The target is a bacterial protein containing a MerR-type helix-turn-helix domain, a fold known for binding DNA.

Target sequence: MLIGELAKTTGLSKDTIRFYEKMGLIDADERQAGTRTYKEFSPLMVERLMMITQGKSLGFTLNEIKYLIQAWGNDIMPTDEKIRVIDSKLEEISEKIQQLEQIKIYLTAKRNGIIGKADIVSG

The site is a mostly helical surface, and the binder is a 115-residue nanobody.

Starting nanobody: QLQLVESGGGLVQAGGSMRLSCAASRNIIFLIMGWHRQAPGKQRELVAKILGRITLYADSVKGRFTISRDNTKNTVYLQMNSLKVEDTAVYYCAARELFPFENYWGQGTQVTVSS

A model of the two together, with the target as the first chain:
């Protein structure tokens, strides 16, 4: 399939798809039509893009996803490294939860300050 | 461990409609869910996959079949319209988990389309 169909099917922009190809997350075959060349993606690349989207939804970076597909996906990652990858991501998530709680406290205080000023002005 | 249980298969006349359901034993939000089928003497083939709003269909079923999911019920559906004799197969629900990069399969449900 061509990049336009791939973008439509996945909801990703063509620029995003081109970026993933440049990173080596997906690949295409170059084809010839007369004097033009174009890139053709196998249907397997839709599945690969789904896996990338799945990894991002779990909080992994694209470089982490590339490594996971290559090592874990090919069953060459040791069990202790699999555990370490998961534990590291869980720690990142725990830290982000703490940060979001602090942001909520901060914004609540700012909102309350605005309400206090509005009461003085109207009052 | 994820268990998948298909239902809704059976006998239907060509041109008819049928809806398959696949109940999962746990949360499917982060899973790639899908349907595959295997006709007698043929290899198992992809029918449809879904992740969030992203869907993929085999060319042979595009415009006739619709995959959908209800995450609150941990259930995936396959609406099959304009059925053809060539759609006769055992239909399998499938799930793919990023960790541990495993595929899970249901037992399958028979769909038979009579002319």
């Amino acid at each position: 399939m061509l990049i336009g169909e791939l973008a439509k099917t996945t909801g990703l922009s063509k620029d995003t798809i081109r970026f993933y190809e440049k990173m080596g997350l997906i690949d295409a075959d170059e084809r010839q039509a007369g004097t033009r060349t174009y890139k053709e993606f196998s249907p397997l690349m839709v599945e690969r893009l789904m896996m990338i989207t799945q990894g991002k939804s779990l909080g992994f970076t694209l470089n982490e996803i590339k490594y996971l597909i290559q090592a874990w996906g090919n069953d060459i990652m040791p069990t202790d490294e699999k555990i370490r990858v998961i534990d590291s991501k869980l720690e990142e998530i725990s830290e982000k939860i703490q940060q979001l709680e602090q942001i909520k406290i901060y914004l609540t205080a700012k909102r309350n300050g605005i309400i206090g000023k509005a009461d003085i002005v109207s009052g | 461990q994820l268990q998948l249980v298909e239902s809704g298969g059976g006998l239907v006349q060509a041109g008819g409609s049928m809806r398959l359901s696949c109940a999962a034993s746990r949360n499917i939000i982060f899973l790639i869910m899908g349907w595959h089928r295997q006709a007698p003497g043929k290899q198992r083939e992809l029918v449809a996959k879904i992740l969030g709003r992203i869907t993929l269909y085999a060319d042979s079923v595009k415009g006739r079949f619709t995959i959908s999911r209800d995450n609150t019920k941990n259930t995936v559906y396959l609406q099959m319209n304009s059925l053809k004799v060539e759609d006769t197969a055992v239909y399998y629900c499938a799930a793919r988990e990023l960790f541990p990069f495993e595929n899970y399969w249901g037992q399958g449900t028979q769909v038979t389309v009579s002319s």

The site includes target Thr9 and Thr10 and residues between Val46 and Trp72. Numbering is sequential along each chain, without an antibody scheme. All structures and mutation effects come from computational prediction, not measurement. Each round mutates the parent sequence, meaning the best nanobody so far.

Problem 1. Binder Thr55 grazes target Thr9 and Met50, and binder Leu98 rests against target Gln54. Do Thr55→Ala and Leu98→Asp give better predicted affinity than the parent sequence has?

Solution. No, far poorer predicted affinity. No reliable complex emerges. Burying a charge near hydrophobic target residues may be costly, though neither mutation is isolated.

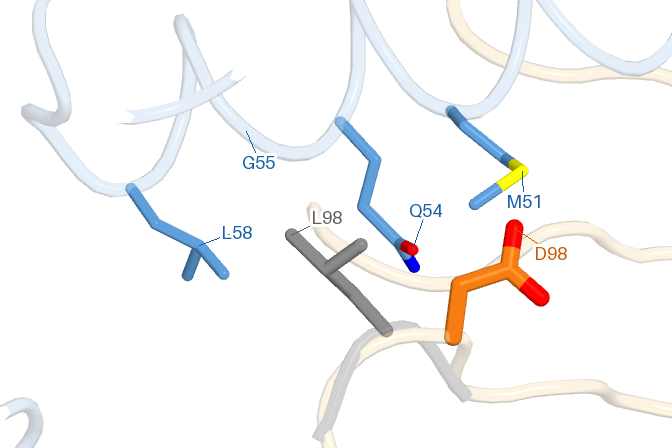
Leu98→Asp near target Met51, Gln54 and Leu58, with the old side chain gray, the new orange and the target blue. Throughout, dashed lines are the polar contacts of just the one model drawn; the description keeps to bonds found in a majority of the models.

Problem 2. Binder Ile32, in CDR1, contacts target Met50, Met51 and Gln54. Is predicted binding lower or higher after Ile32→Tyr?

Solution. Lower. The nanobody's placement becomes uncertain, perhaps because the ring is too large for this space.

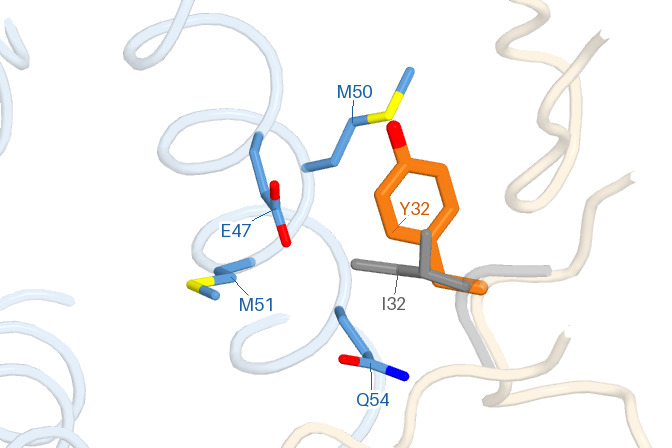
Ile32→Tyr beside target Met50, Met51 and Gln54.

Problem 3. Binder Thr55, in CDR2, skims target Thr9 and Met50. State whether Thr55→Ser is favourable or unfavourable for predicted binding.

Solution. Neither; it looks neutral, so the parent sequence stays. Serine still brushes target Thr9, and the lost methyl group apparently matters little.

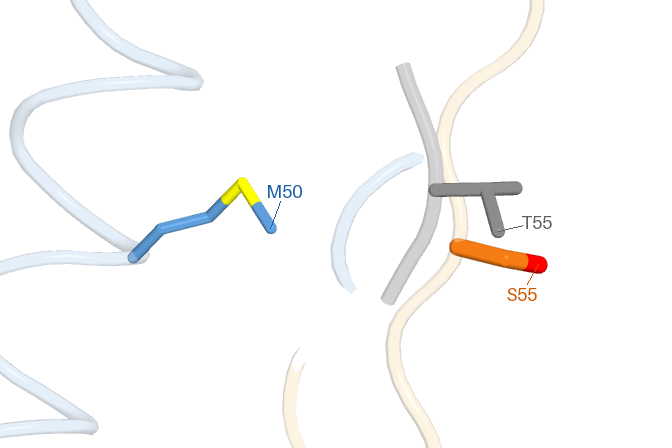
Thr55→Ser near target Met50.

Problem 4. Binder Lys49 forms a salt bridge with target Glu47 and touches Met50; binder Phe99 meets target Leu58, Phe60, Leu68 and Trp72. Do Lys49→Met and Phe99→Met improve predicted affinity?

Solution. No, it is about equal. Met49 lies against both of lysine's partners, and Met99 keeps all but target Leu58. Nonpolar contact may make up for the lost bridge and ring.

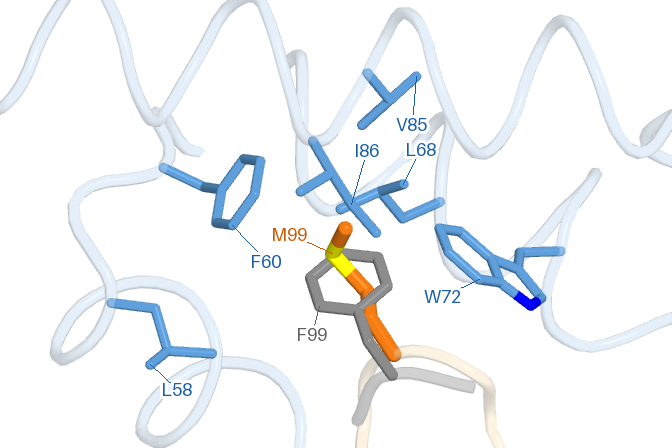
Phe99→Met among target Leu58, Phe60, Leu68 and Trp72.

Problem 5. Binder Ile50 grazes target Met50, while binder Phe101 contacts target Met51, Leu68, Ile69, Trp72 and Gly73. Is modelled binding lower or higher after Ile50→Asn and Phe101→Gln?

Solution. Neither; essentially the same. Asn50 still grazes target Met50, and Gln101 only brushes target Met51 and Gly73, suggesting that the ring contributes less than its contacts imply.

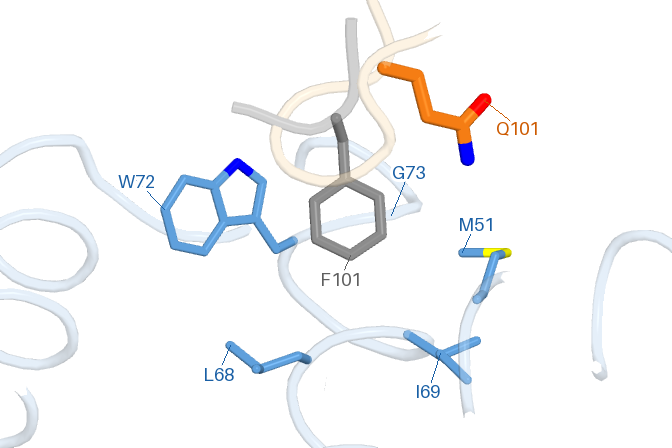
Phe101→Gln near target Met51, Trp72 and Gly73.

Problem 6. Binder Ile32 meets target Met50, Met51 and Gln54, and binder Lys49 pairs with target Glu47. State whether Ile32→Tyr with Lys49→His is favourable or unfavourable for predicted binding.

Solution. Unfavourable. The complex is too uncertain to read. Tyr32 is harmful alone and could explain this, leaving histidine's effect unknown.

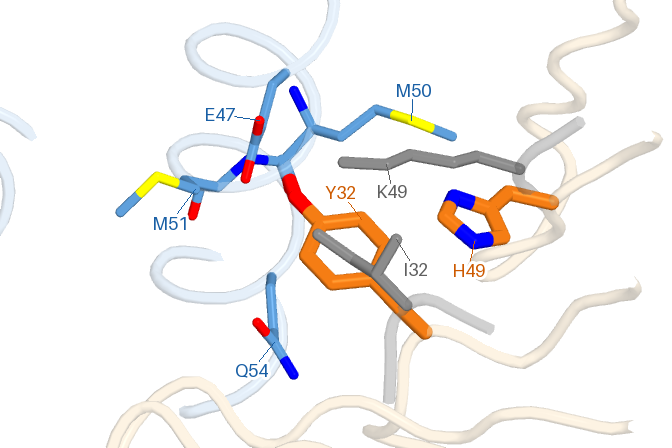
Ile32→Tyr and Lys49→His beside target Glu47, Met50, Met51 and Gln54.

Problem 7. Binder Ile32 touches target Met50, Met51 and Gln54; binder Ile54 touches target Thr10, Met50 and Thr53. Do Ile32→Pro and Ile54→Thr give better computed affinity?

Solution. No, poorer computed affinity. No dependable arrangement is found. Proline may distort CDR1, or the smaller, polar threonine may cover target Met50 less well.

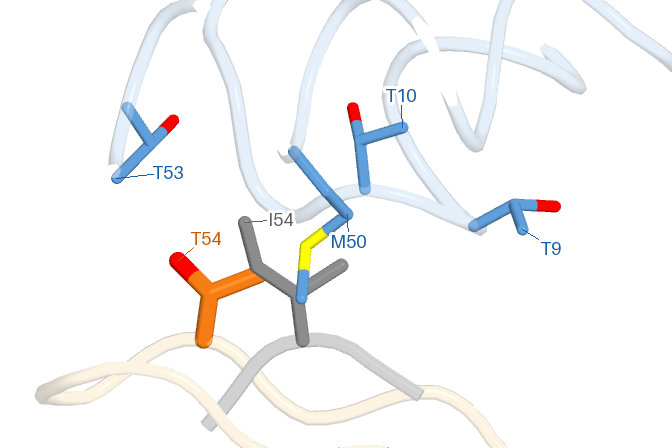
Ile54→Thr near target Thr10, Met50 and Thr53.

Problem 8. Binder Leu51, in CDR2, lies across target Met50, Thr53 and Gln54. Is predicted binding lower or higher after Leu51→Val?

Solution. Neither; essentially the same. The shorter valine loses target Thr53 but retains Met50 and Gln54, which seems to suffice.

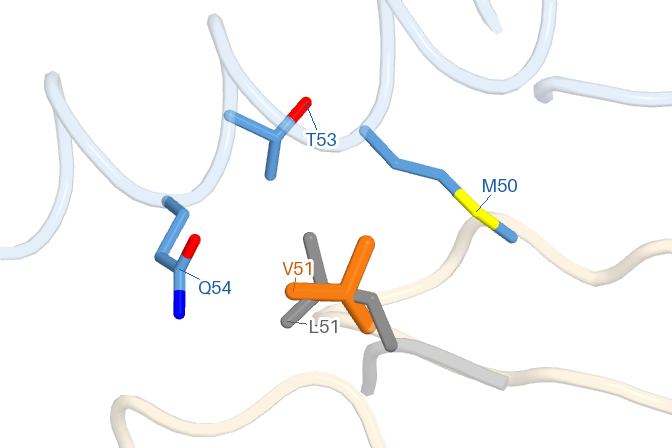
Leu51→Val against target Met50, Thr53 and Gln54.

Problem 9. Binder Leu98, in CDR3, leans on target Gln54. State whether Leu98→Arg is favourable or unfavourable for modelled binding.

Solution. Strongly unfavourable. The nanobody cannot be placed reliably. Together with round 1, this suggests that the largely nonpolar surroundings tolerate neither charge.

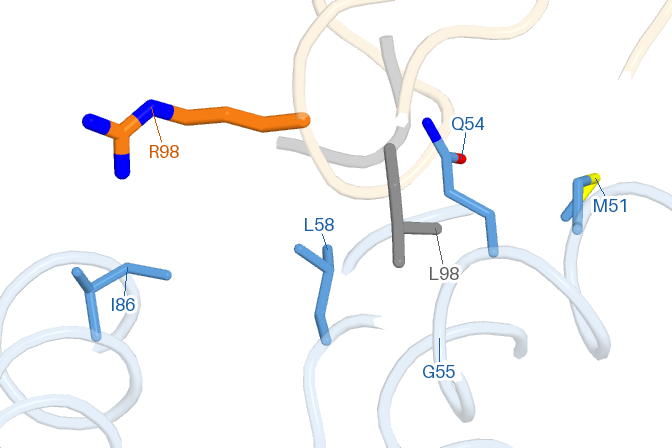
Leu98→Arg near target Met51, Gln54 and Leu58.

Problem 10. Binder Leu98 still contacts target Gln54. Does Leu98→Tyr give better predicted affinity than the parent sequence has?

Solution. No, about equal. Tyr98 hydrogen-bonds to target Glu47, touches Met51 and makes a backbone hydrogen bond with Gln54. Binder Phe99 gains target Gly55 but loses Leu58 and Phe60, and binder Phe101 loses target Met51. Gains and losses plausibly cancel.

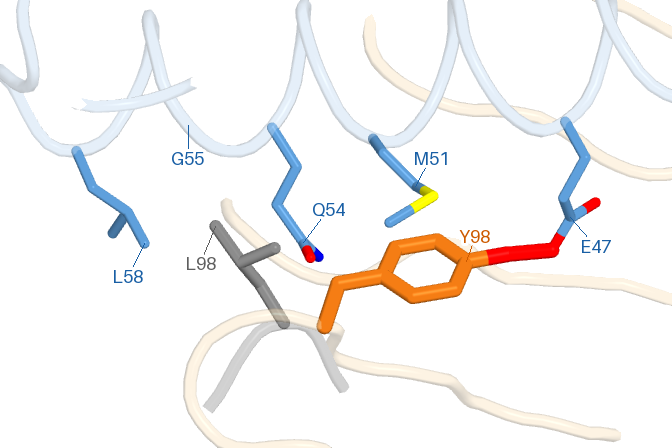
Leu98→Tyr with target Glu47, Met51 and Gln54.

Problem 11. Binder Ile50, in CDR2, has only a glancing contact with target Met50. Is computed binding lower or higher after Ile50→Tyr?

Solution. Lower. No trustworthy complex results, which so slight a contact does not explain. Since asparagine is tolerated in round 5, the ring's bulk may disturb the loop.

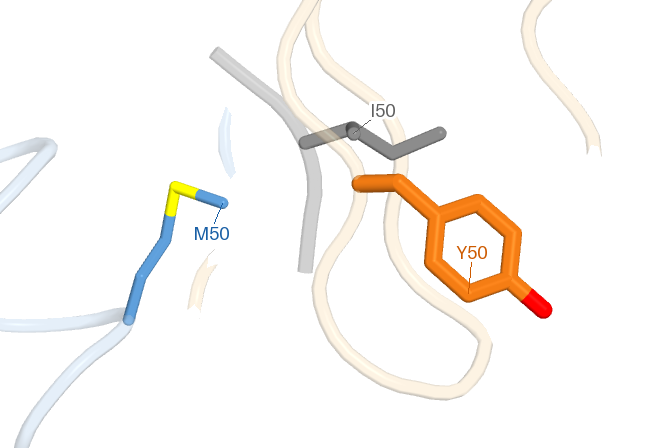
Ile50→Tyr near target Met50.

Problem 12. Binder Leu56 touches target Val46, and binder Phe99 sits against target Leu58, Phe60, Leu68 and Trp72. State whether Leu56→Ile with Phe99→Arg is favourable or unfavourable for predicted binding.

Solution. Unfavourable. New contacts cannot be assigned with confidence. Arginine's charge on a hydrophobic patch is the likelier cause, although altered branching at 56 could contribute.

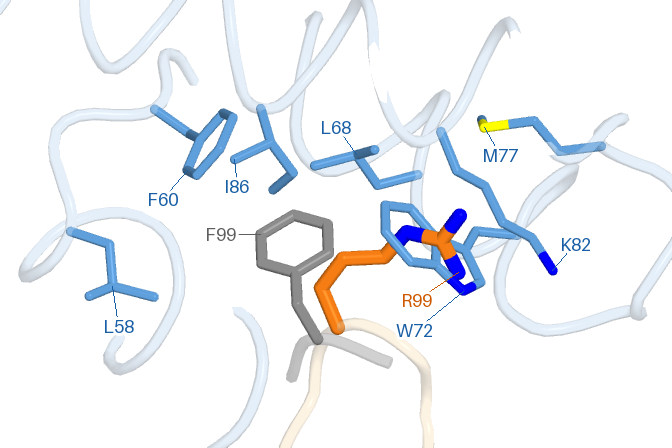
Phe99→Arg, overlaid on the earlier design's pose, near target Leu58, Phe60, Leu68 and Trp72.

Problem 13. In CDR3, binder Arg96 makes a backbone hydrogen bond with target Gln54, which binder Glu97 grazes. Do Arg96→Glu and Glu97→Asp give better predicted affinity?

Solution. Yes, better predicted affinity, and both enter the parent sequence. Their contacts are unchanged and do not explain the gain; altered charge or loop shape might.

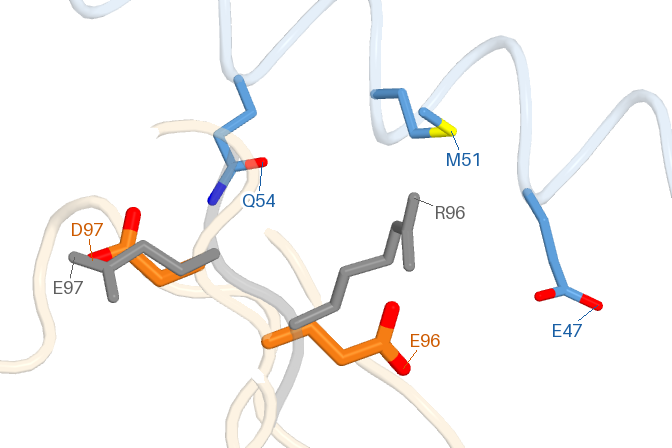
Arg96→Glu and Glu97→Asp near target Glu47, Met51 and Gln54.

Problem 14. Binder Leu98 now touches target Met51 and Gln54, with a backbone hydrogen bond to the latter. Is modelled binding lower or higher after Leu98→Phe?

Solution. Higher, and the mutation is kept. Phe98 reaches target Gln54, Gly55, Leu58, Phe60 and Leu68, while binder Phe101 loses target Gly73. Larger than leucine and lacking tyrosine's hydroxyl, the ring probably settles better into the hydrophobic patch.

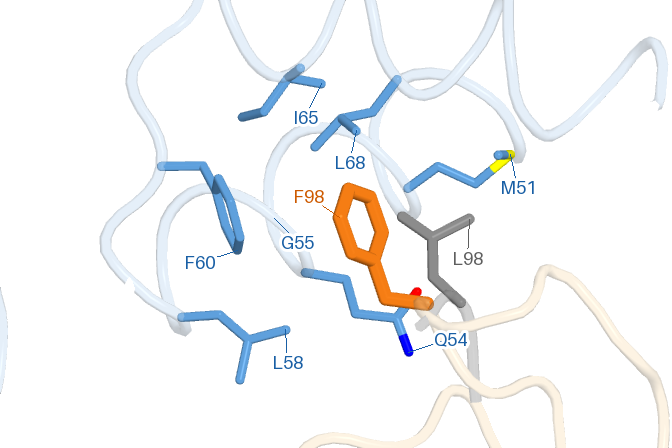
Leu98→Phe among target Gln54, Gly55, Leu58, Phe60 and Leu68.

Problem 15. Binder Leu51 contacts target Met50, Thr53 and Gln54; binder Thr55 skims target Thr9, Val46 and Met50. State whether Leu51→Phe with Thr55→Ile is favourable or unfavourable for predicted binding.

Solution. Favourable, and both carry forward. Phe51 keeps leucine's partners and adds target Ser57, while Ile55 only brushes target Thr9 and Met50. Wider coverage of the helix is a plausible reason, but neither mutation is tested alone.

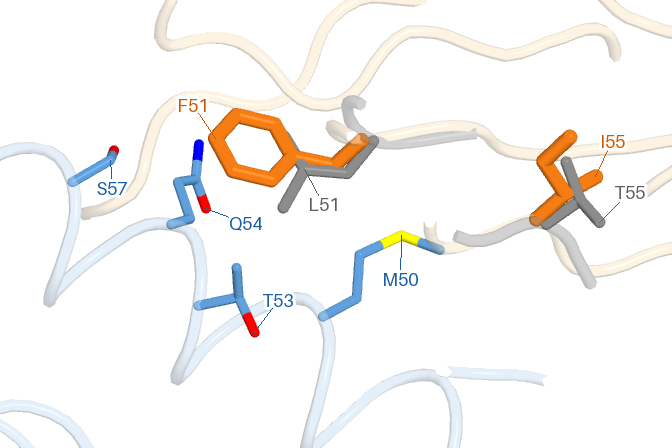
Leu51→Phe and Thr55→Ile with target Met50, Thr53, Gln54 and Ser57.

Problem 16. Binder Asp97 grazes target Gln54, and binder Phe98 now meets target Met51, Gln54, Gly55, Leu58, Ile65 and Leu68. Do Asp97→Glu and Phe98→Leu improve computed affinity?

Solution. No, it is poorer. Glu97 still grazes target Gln54, which becomes Leu98's only partner, and binder Phe101 regains target Gly73. Lost hydrophobic contact fits round 14, though position 97 may also matter.

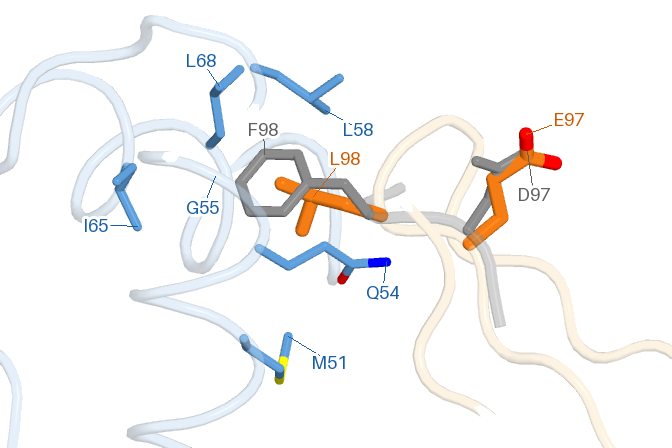
Phe98→Leu and Asp97→Glu near target Gln54, Leu58, Ile65 and Leu68.

Problem 17. Binder Glu96 has a backbone hydrogen bond with target Gln54. Is predicted binding lower or higher after Glu96→Arg?

Solution. Neither; essentially the same, so Glu96 stays. Arginine keeps the bond, and binder Phe101 regains target Gly73. This side chain seems to matter little, hinting that round 13 owes more to Asp97, although the background has since changed.

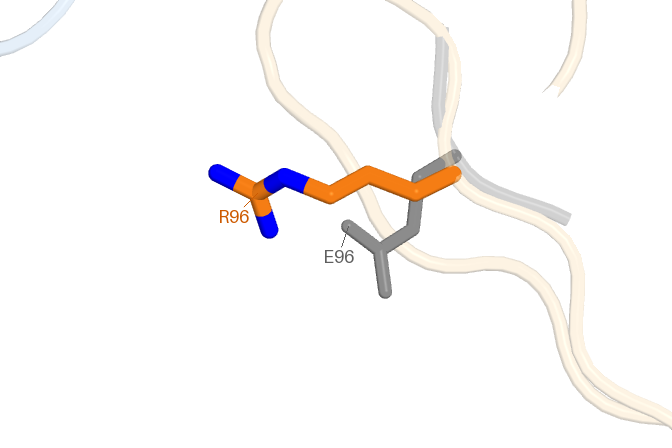
Glu96→Arg, with no target residue near enough to draw.

The best design comes from round 15 and carries Leu51→Phe, Thr55→Ile, Arg96→Glu, Glu97→Asp and Leu98→Phe. Its predicted binding is far better than the starting nanobody's, with moderate confidence in the modelled interface.

Final nanobody: QLQLVESGGGLVQAGGSMRLSCAASRNIIFLIMGWHRQAPGKQRELVAKIFGRIILYADSVKGRFTISRDNTKNTVYLQMNSLKVEDTAVYYCAAEDFFPFENYWGQGTQVTVSS

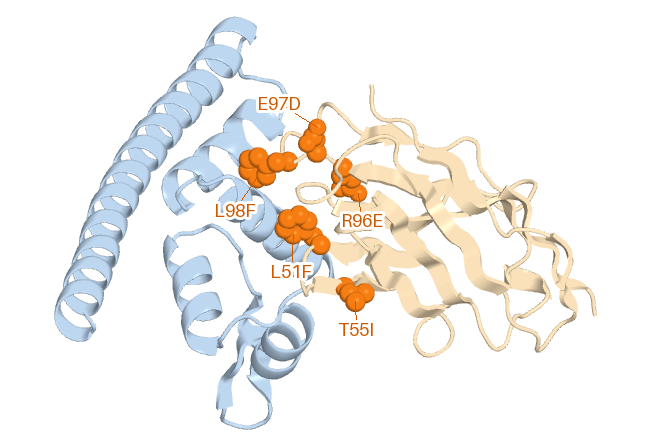
The final complex, with the target pale blue, the binder pale orange and the mutated side chains as orange spheres.

The predictions favour a binder that covers the target helix around Met50 and Gln54 and reaches the hydrophobic patch of Leu58, Phe60, Leu68 and Trp72. In CDR3, that means phenylalanine at 98, the clearest single gain, and a hydrophobic residue at 99. Along the helix, they favour keeping binder Ile32, Ile54 and Leu56, with Phe51 and Ile55 as a pair. Binder Phe30 and position 96 supply backbone hydrogen bonds to target Gln54, and binder Asp97 is worth retaining on less direct evidence. The binder's Lys49 salt bridge and Phe101 ring appear replaceable. The changes to avoid are charge at 98 and probably 99, tyrosine at 32 or 50, and proline at 32 combined with threonine at 54.